The target was a Lar-like restriction alleviation protein, or possibly one domain of it. Its binding site ran from the N-terminal tail through a short helix and turn, and took in a separate loop further along the chain. The binder was an antibody Fv, numbered sequentially along each chain. All structures and binding effects here were computed, and none should be taken as a laboratory finding.

Target sequence: MPKPKLRKAGRELVEKYGSLSAAPDEALAAVTKRCNGPCRKRKPLSEFHRYSGRSVDGFRAVCKQCRREAERERQRVKRKPAQEETE

Starting design: VH: QVQLQQPGAELVKPGASVKVSCKASGYTFDDYTMYWVKQRPGQGLEWIGRIIPVYDIINYNQKFKGKATLTVDKSSSTAYMQLSSLTSEDSAVYYCAISLFVGPNIINYWGQGTSVTVSS VL: DIVMTQSQKFMSTSVGDRVSVTCKASQNIGGYLAWYQQKPGQSPKALIYSASTRYSGVPDRFTGSGSGTDFTLTISNVQSEDLAEYFCQQYYEPPRTFGAGTKLELK

In silico complex, binder last:
Amino acid sequence: MPKPKLRKAGRELVEKYGSLSAAPDEALAAVTKRCNGPCRKRKPLSEFHRYSGRSVDGFRAVCKQCRREAERERQRVKRKPAQEETE
Amino acid sequence: QVQLQQPGAELVKPGASVKVSCKASGYTFDDYTMYWVKQRPGQGLEWIGRIIPVYDIINYNQKFKGKATLTVDKSSSTAYMQLSSLTSEDSAVYYCAISLFVGPNIINYWGQGTSVTVSS
Amino acid sequence: DIVMTQSQKFMSTSVGDRVSVTCKASQNIGGYLAWYQQKPGQSPKALIYSASTRYSGVPDRFTGSGSGTDFTLTISNVQSEDLAEYFCQQYYEPPRTFGAGTKLELK
């Protein structure tokens, strides 16, 4: 399995806590990663949900904001009239 | 199947050193963090140190610096703990144990333990 | 170092009872607490992490509660196989430290 990149702040947390996801929430602000969602922005790990499934770092790949926006769009589509059936 | 194979017992003299092995199998070595834990009879557990193979990191509880030395041979998936300058306080059961590296690092799998007895 | 205190070394109980094992941290550790079970002659086994989350395969009668400094492992409807020693462990701040244990014994 390829080794994930570990910047200085991330390496310090791993050395202290054993893993990034084992670090307390207040420590996570010091480490960033790029969101794989629509925003593509580099954000602190505190902006990603912890995740027990397959991951390279123990966090979701898509940030909290992008996940909230996706949920709003799913809810909007559910309430929208069936206008697209006339196409 | 995950297995952590340790020797059952080591009898050693005061002032000597002992090297306890932990041979891992049944999992991808780099996916797990390994811990060494000391337990004296009727006592609680003490974390000695940990090995994070994916980043070649070894950390120690400060209490055990100078007493314990942890090493790893990735090619054989075997870790070692050396205890130096042995005294009766070092008589204990020593476990190697692992947790997934990704996650909260709560120990999932334990070796059977190695009973180290320091006798005069 | 964070000291984890289990004030009771031994607790007597009967099958079917409810028993609570307590653990006190010397400082606020949030919810970064685990519980382990160890039966005689065996290695420890993880029961609970994050103060209240059971590991897969751990029976519902084991309940973890608390946060901050005061934590409780409650065993409802105690079974004979639950007679063991129970340890708490903090993982908030290195070094990770354990309580001295509480032995649950049959009356």
């Amino acid at each position: 399995m390829p080794k994930p990149k570990l910047r200085k702040a991330g390496r310090e947390l791993v050395e202290k806590y054993g893993s990034l996801s084992a670090a307390p929430d207040e420590a996570l602000a010091a480490v960033t990663k790029r969101c794989n969602g629509p925003c593509r922005k580099r954000k602190p790990l505190s902006e990603f949900h912890r995740y027990s499934g397959r991951s390279v770092d123990g966090f979701r790949a898509v940030c909290k904001q992008c996940r909230r926006e996706a949920e709003r769009e799913r809810q909007r589509v559910k309430r929208k009239p069936a206008q697209e059936e006339t196409e | 199947q995950v297995q952590l194979q340790q020797p059952g017992a080591e009898l050693v003299k005061p002032g000597a050193s002992v090297k306890v092995s932990c041979k891992a199998s049944g999992y991808t070595f780099d996916d797990y963090t390994m811990y060494w834990v000391k337990q004296r009879p009727g006592q609680g557990l003490e974390w000695i140190g940990r090995i994070i193979p994916v980043y070649d990191i070894i950390n120690y509880n400060q209490k055990f610096k100078g007493k314990a030395t942890l090493t790893v041979d990735k090619s054989s998936s075997t870790a070692y703990m050396q205890l130096s300058s042995l005294t009766s306080e070092d008589s204990a059961v020593y476990y190697c144990a692992i947790s997934l590296f990704v996650g909260p690092n709560i120990i999932n799998y334990w070796g059977q333990g190695t009973s180290v007895t320091v006798s005069s | 170092d964070i000291v984890m205190t289990q004030s009771q070394k031994f607790m007597s109980t009967s099958v079917g009872d409810r028993v609570s094992v307590t653990c006190k941290a010397s400082q606020n550790i949030g919810g970064y607490l685990a519980w382990y079970q160890q039966k005689p002659g065996q290695s420890p086994k993880a029961l609970i992490y994050s103060a209240s989350t059971r590991y897969s395969g751990v029976p519902d009668r084991f309940t973890g509660s608390g946060s901050g400094t005061d934590f409780t492992l409650t065993i409802s409807n105690v079974q004979s196989e639950d007679l063991a020693e129970y340890f708490c462990q903090q993982y908030y701040e290195p070094p990770r430290t354990f309580g001295a244990g509480t032995k649950l014994e049959l009356k």

At the start, heavy R50 hydrogen-bonded to the backbone of target E15 and K16, while heavy CDR-H3 lay along target S19 and S21. Light E93 formed a salt bridge with target K16, and light Y92 reached target P24 and E26.

## Trial 1: Heavy 33 and 102

The heavy T33V+V102W variant was predicted to gain affinity, and it became the parent. Position 33 only grazed target G18 either way. In CDR-H3, V102 had rested on target D57, whereas W102 lay against G53 and R54 and hydrogen-bonded to G53 and S21. Heavy D31 also gained a salt bridge to target R54. The broad indole plausibly suited this loop, although the substitutions were not tested separately.

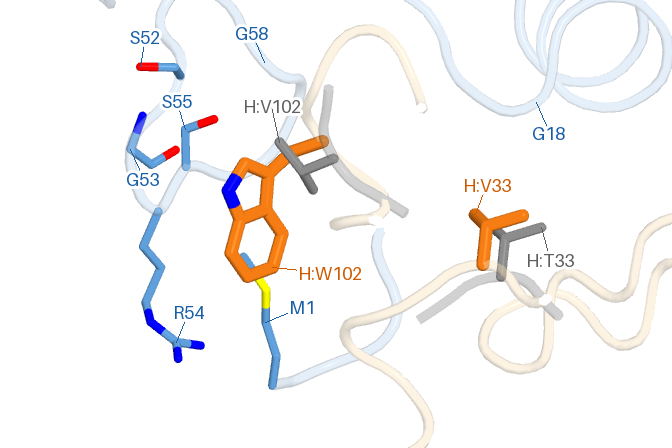
Heavy V102W and T33V near target G18, G53 and R54, with old side chains gray, new ones orange and target residues blue. Throughout, dashed lines are the polar contacts of just the one model drawn; the text counts only contacts that most of the models share.

## Trial 2: Heavy 54, 56 and 103, light 92

Heavy V54R+D56T+G103N with light Y92E was flagged for a large predicted affinity loss. No reliable pose emerged. In the parent, heavy V54 touched target K3, D56 had no steady partner, and the G103 backbone bonded to target S19 and S21. Arginine near K3, or glutamate replacing light Y92 near target E26, could have brought like charges together.

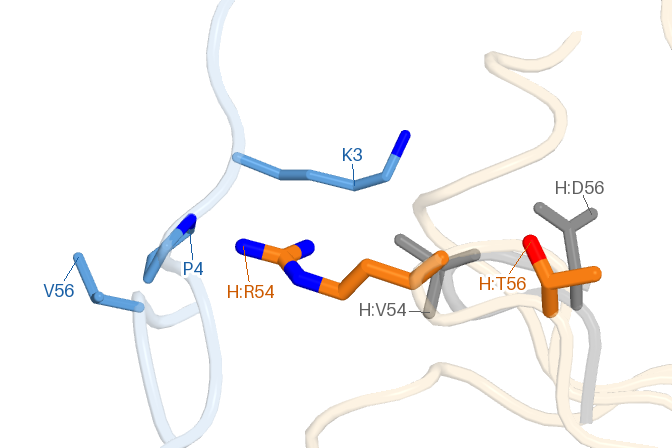
Heavy V54R and D56T with target K3, P4 and V56.

## Trial 3: Heavy 31, 55 and 104, light 94

Heavy D31E+Y55R+P104R with light P94S strongly disfavored complex formation in the model, leaving the pose uncertain. Heavy D31 had paired with target R54, Y55 had met P4 and L6, and P104 had skimmed S21 and A22. Light P94 had sat against target K16 and Y17. Removing two prolines may have loosened the loops, and added arginines may have suited this basic target poorly.

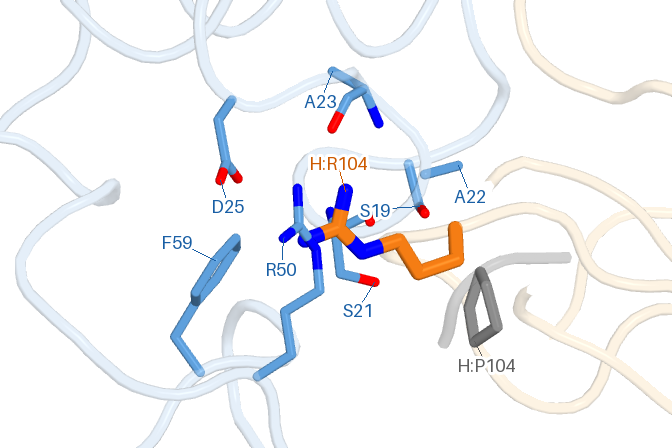
Heavy P104R, laid onto the parent's pose, near target S19, S21 and A22.

## Trial 4: Heavy 102, light 92

Were the binder to take on heavy W102N and light Y92D, the predicted result would be weaker binding. The complex could not be placed with confidence. Small polar groups replaced two aromatic rings, which had covered target G53 and R54 on one side and P24 on the other. Either loss could have mattered.

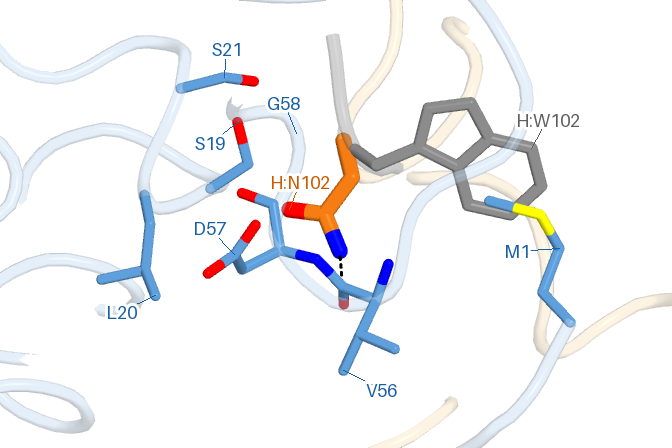
Heavy W102N with target S21, V56 and D57.

## Trial 5: Heavy 52 and 105, light 32 and 91

The predicted effect of heavy I52T+N105P with light Y32V+Y91F was an improvement, and all four were carried forward. In CDR-H2, I52 had leaned on target V14 and G18, whereas T52 hydrogen-bonded to the G18 backbone. Heavy P105 gave up contact with G18, light V32 lost target P24 and D25, and light 91 still just brushed A22. Light R96 gained a bond to the target Y17 backbone. Threonine's hydroxyl plausibly suited the exposed backbone at glycine, but no single substitution could take the credit.

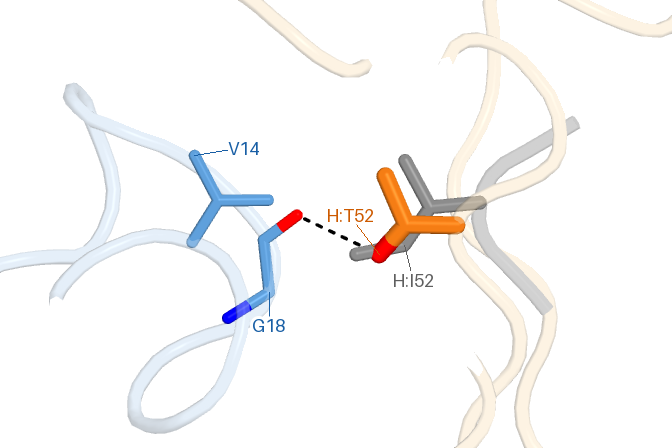
Heavy I52T beside target V14 and G18.

## Trial 6: Light 96

Light R96W sent predicted binding sharply down against the parent. This CDR-L3 arginine had bonded to the backbone of target Y17 and A22. Tryptophan kept only contact with Y17, and heavy T52 lost its bond to target G18. The rigid ring may have been too bulky here, disturbing its neighbors.

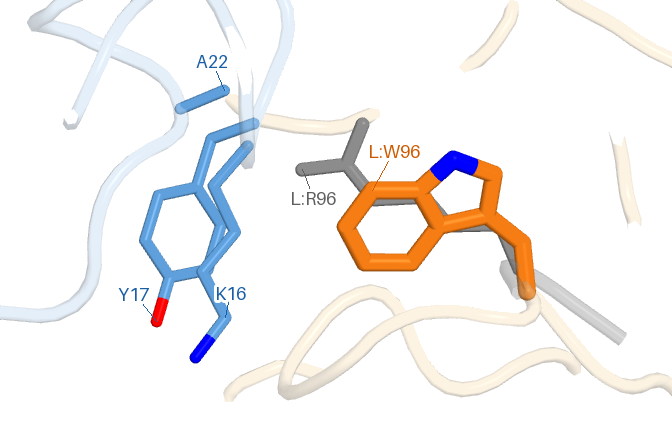
Light R96W with target K16, Y17 and A22.

## Trial 7: Light 92

The light Y92N variant was expected to lose much of its affinity. Tyrosine had covered target P24 and hydrogen-bonded to E26, while asparagine scarcely reached Y17 and P24. A new salt bridge from heavy D56 to target K3 did not compensate. This position seemed to need a large ring, even without a change in charge.

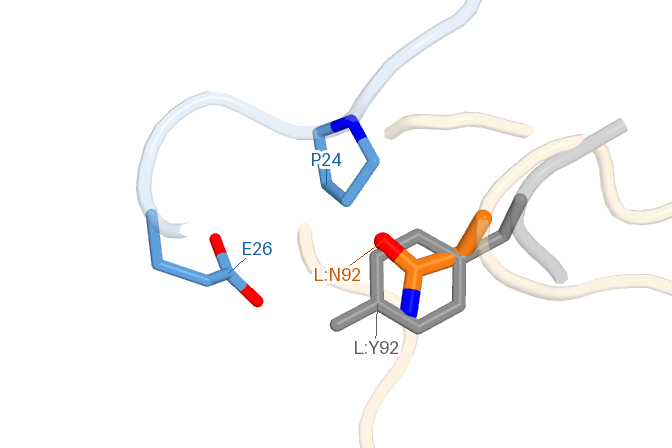
Light Y92N near target P24 and E26.

## Trial 8: Light 93

Light E93A drew a flag for a steep fall in computed affinity. The salt bridge to target K16 vanished, and alanine made only glancing contact with Y17. A methyl group offered neither the charge nor the reach to engage the lysine, which probably explained the result.

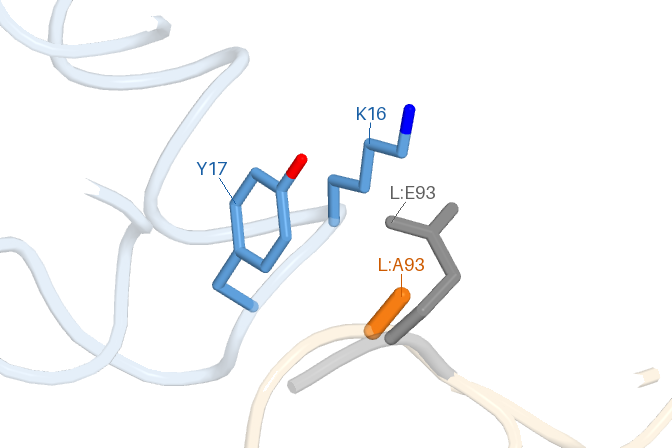
Light E93A with target K16 and Y17.

## Trial 9: Heavy 102

Heavy W102I likely disfavored complex formation, according to the prediction. Tryptophan in this parent spanned target M1, R54 and S55, but isoleucine met only V56. Heavy T52 also lost its bond to target G18. Hydrophobicity alone apparently could not replace the wide, flat indole.

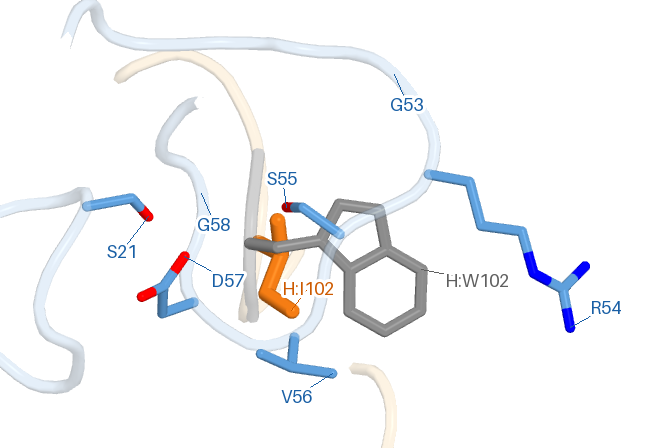
Heavy W102I beside target R54, S55 and V56.

## Trial 10: Light 92 and 94

With light Y92D+P94I, the binder was predicted to bind far more weakly. No dependable pose was found. Aspartate removed the ring from target P24 and could have repelled E26, while isoleucine replaced the proline that had fitted against K16 and Y17. The damage could not be divided between them.

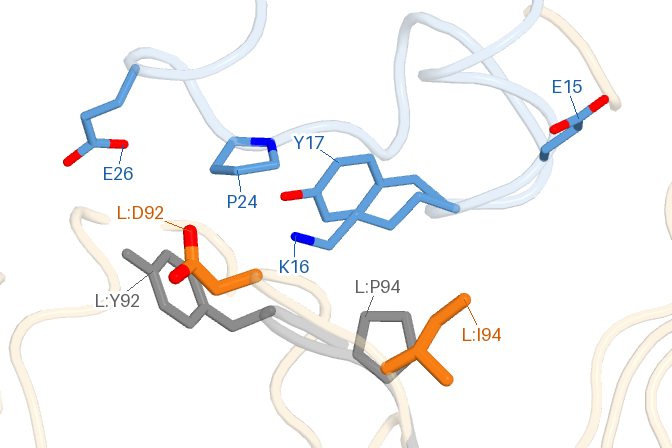
Light Y92D and P94I with target K16, Y17, P24 and E26.

## Trial 11: Heavy 59 and 102

Judged against the parent, the computed effect of heavy N59Q+W102Y on binding was a large reduction. Q59 touched target E15 without asparagine's hydrogen bond to its backbone. Y102 moved from target M1, R54 and S55 to D57 and G58. Bonds from heavy G103 to target S21 and light R96 to target A22 also disappeared. Tyrosine did not reproduce tryptophan's placement, though Q59 may have shared the blame.

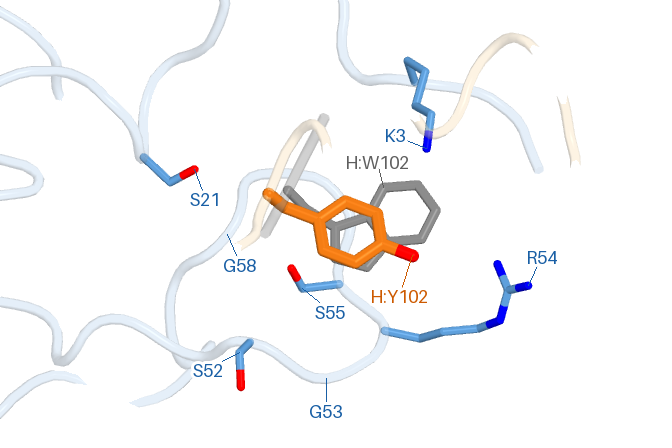
Heavy W102Y near target G53, R54, S55 and G58.

## Trial 12: Heavy 59, light 96

Heavy N59V with light R96Q moved predicted binding up, giving a new parent. Both positions surrendered hydrogen bonds to the target backbone: V59 merely grazed E15, and Q96 grazed K16 and Y17. Light Y92 also left target P24 and E26. In exchange, heavy R50 bonded to the target V14 backbone, V33 settled on G18, and W102 regained its bond to S21.

The contacts did not fully explain the gain. They did suggest that tryptophan's problem at light 96 had been bulk more than missing bonds.

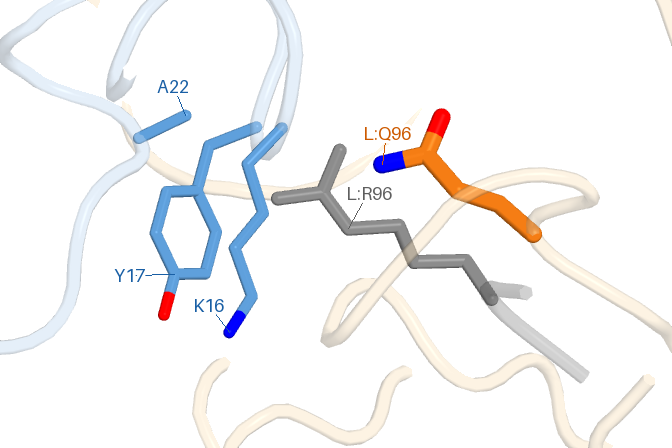
Light R96Q with target K16, Y17 and A22.

## Trial 13: Heavy 50, light 94

The heavy R50L plus light P94A variant was predicted to lose affinity severely. Its pose was unresolved. Heavy R50 had bonded to the backbone of target V14, E15 and K16, which leucine's side chain could not do. Light P94's contact with K16 was put at risk too.

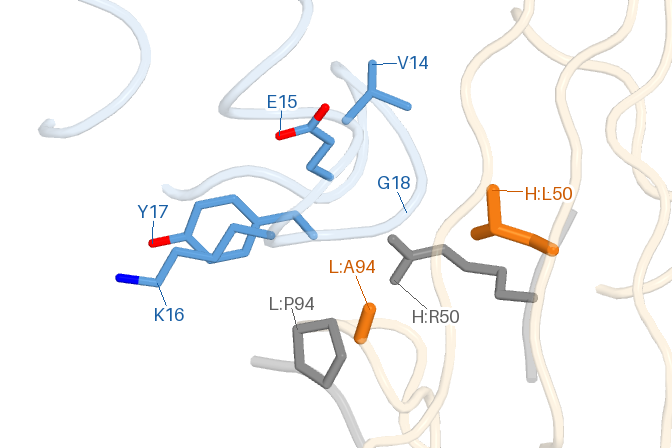
Heavy R50L and light P94A with target V14 through G18.

## Trial 14: Heavy 50

Heavy R50I alone was flagged for a major predicted loss of affinity. Again there was no trustworthy pose, so replacing this arginine was sufficient to unsettle the model. Carbonyls at a helix's C-terminal end lack their usual partners, and arginine probably capped those of target V14, E15 and K16. Neither aliphatic replacement could do so.

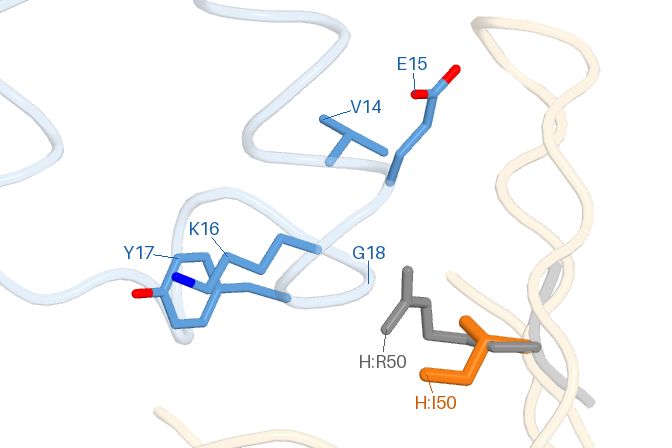
Heavy R50I with target V14 through G18.

## Trial 15: Heavy 101

Heavy F101M favored complex formation in the model and was kept. Phenylalanine had touched target S19, with its backbone bonded to S19 and S21. Methionine lost those bonds but reached both S19 and V56. Heavy Y27 gained contact with target R54, W102 added S55, and V54 shifted from K3 to P4. The flexible side chain may have fitted better between the target's two loops.

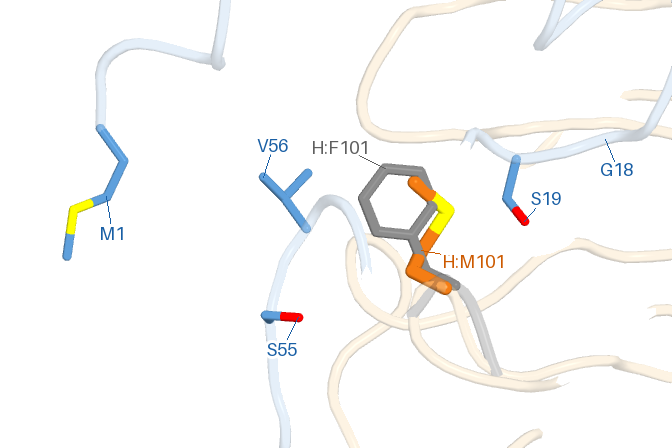
Heavy F101M with target S19 and V56.

## The resulting design

The best design overall came from trial 15, with a confident modelled interface and far better predicted binding than the start. It carried heavy T33V+I52T+N59V+F101M+V102W+N105P and light Y32V+Y91F+R96Q.

Final design: VH: QVQLQQPGAELVKPGASVKVSCKASGYTFDDYVMYWVKQRPGQGLEWIGRITPVYDIIVYNQKFKGKATLTVDKSSSTAYMQLSSLTSEDSAVYYCAISLMWGPPIINYWGQGTSVTVSS VL: DIVMTQSQKFMSTSVGDRVSVTCKASQNIGGVLAWYQQKPGQSPKALIYSASTRYSGVPDRFTGSGSGTDFTLTISNVQSEDLAEYFCQQFYEPPQTFGAGTKLELK

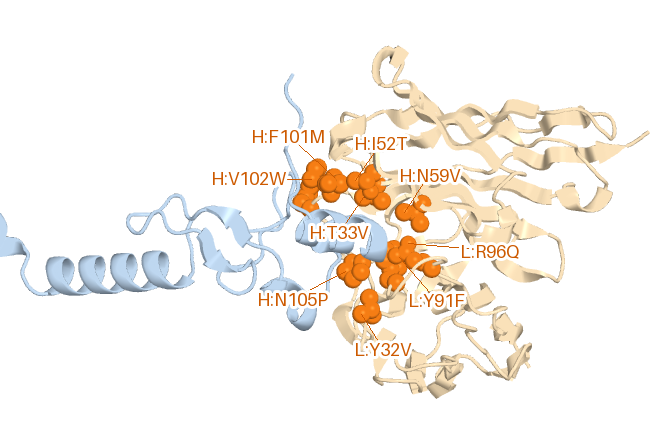
The whole final complex, with the target pale blue, the binder pale orange and side chains differing from the start as orange spheres.

The predictions favored arginine at heavy 50 to cap the target helix, tryptophan at heavy 102 across target G53 to S55, and flexible methionine at heavy 101. They also favored light Y92 and E93, both of which ended against target K16. Threonine at heavy 52, valine at heavy 59 and glutamine at light 96 were supported only in combination, as was keeping light P94.

The changes to avoid, on these predictions, were aliphatic residues at heavy 50, smaller side chains at heavy 102 or light 92, removal of the acid at light 93, and a bulky ring at light 96.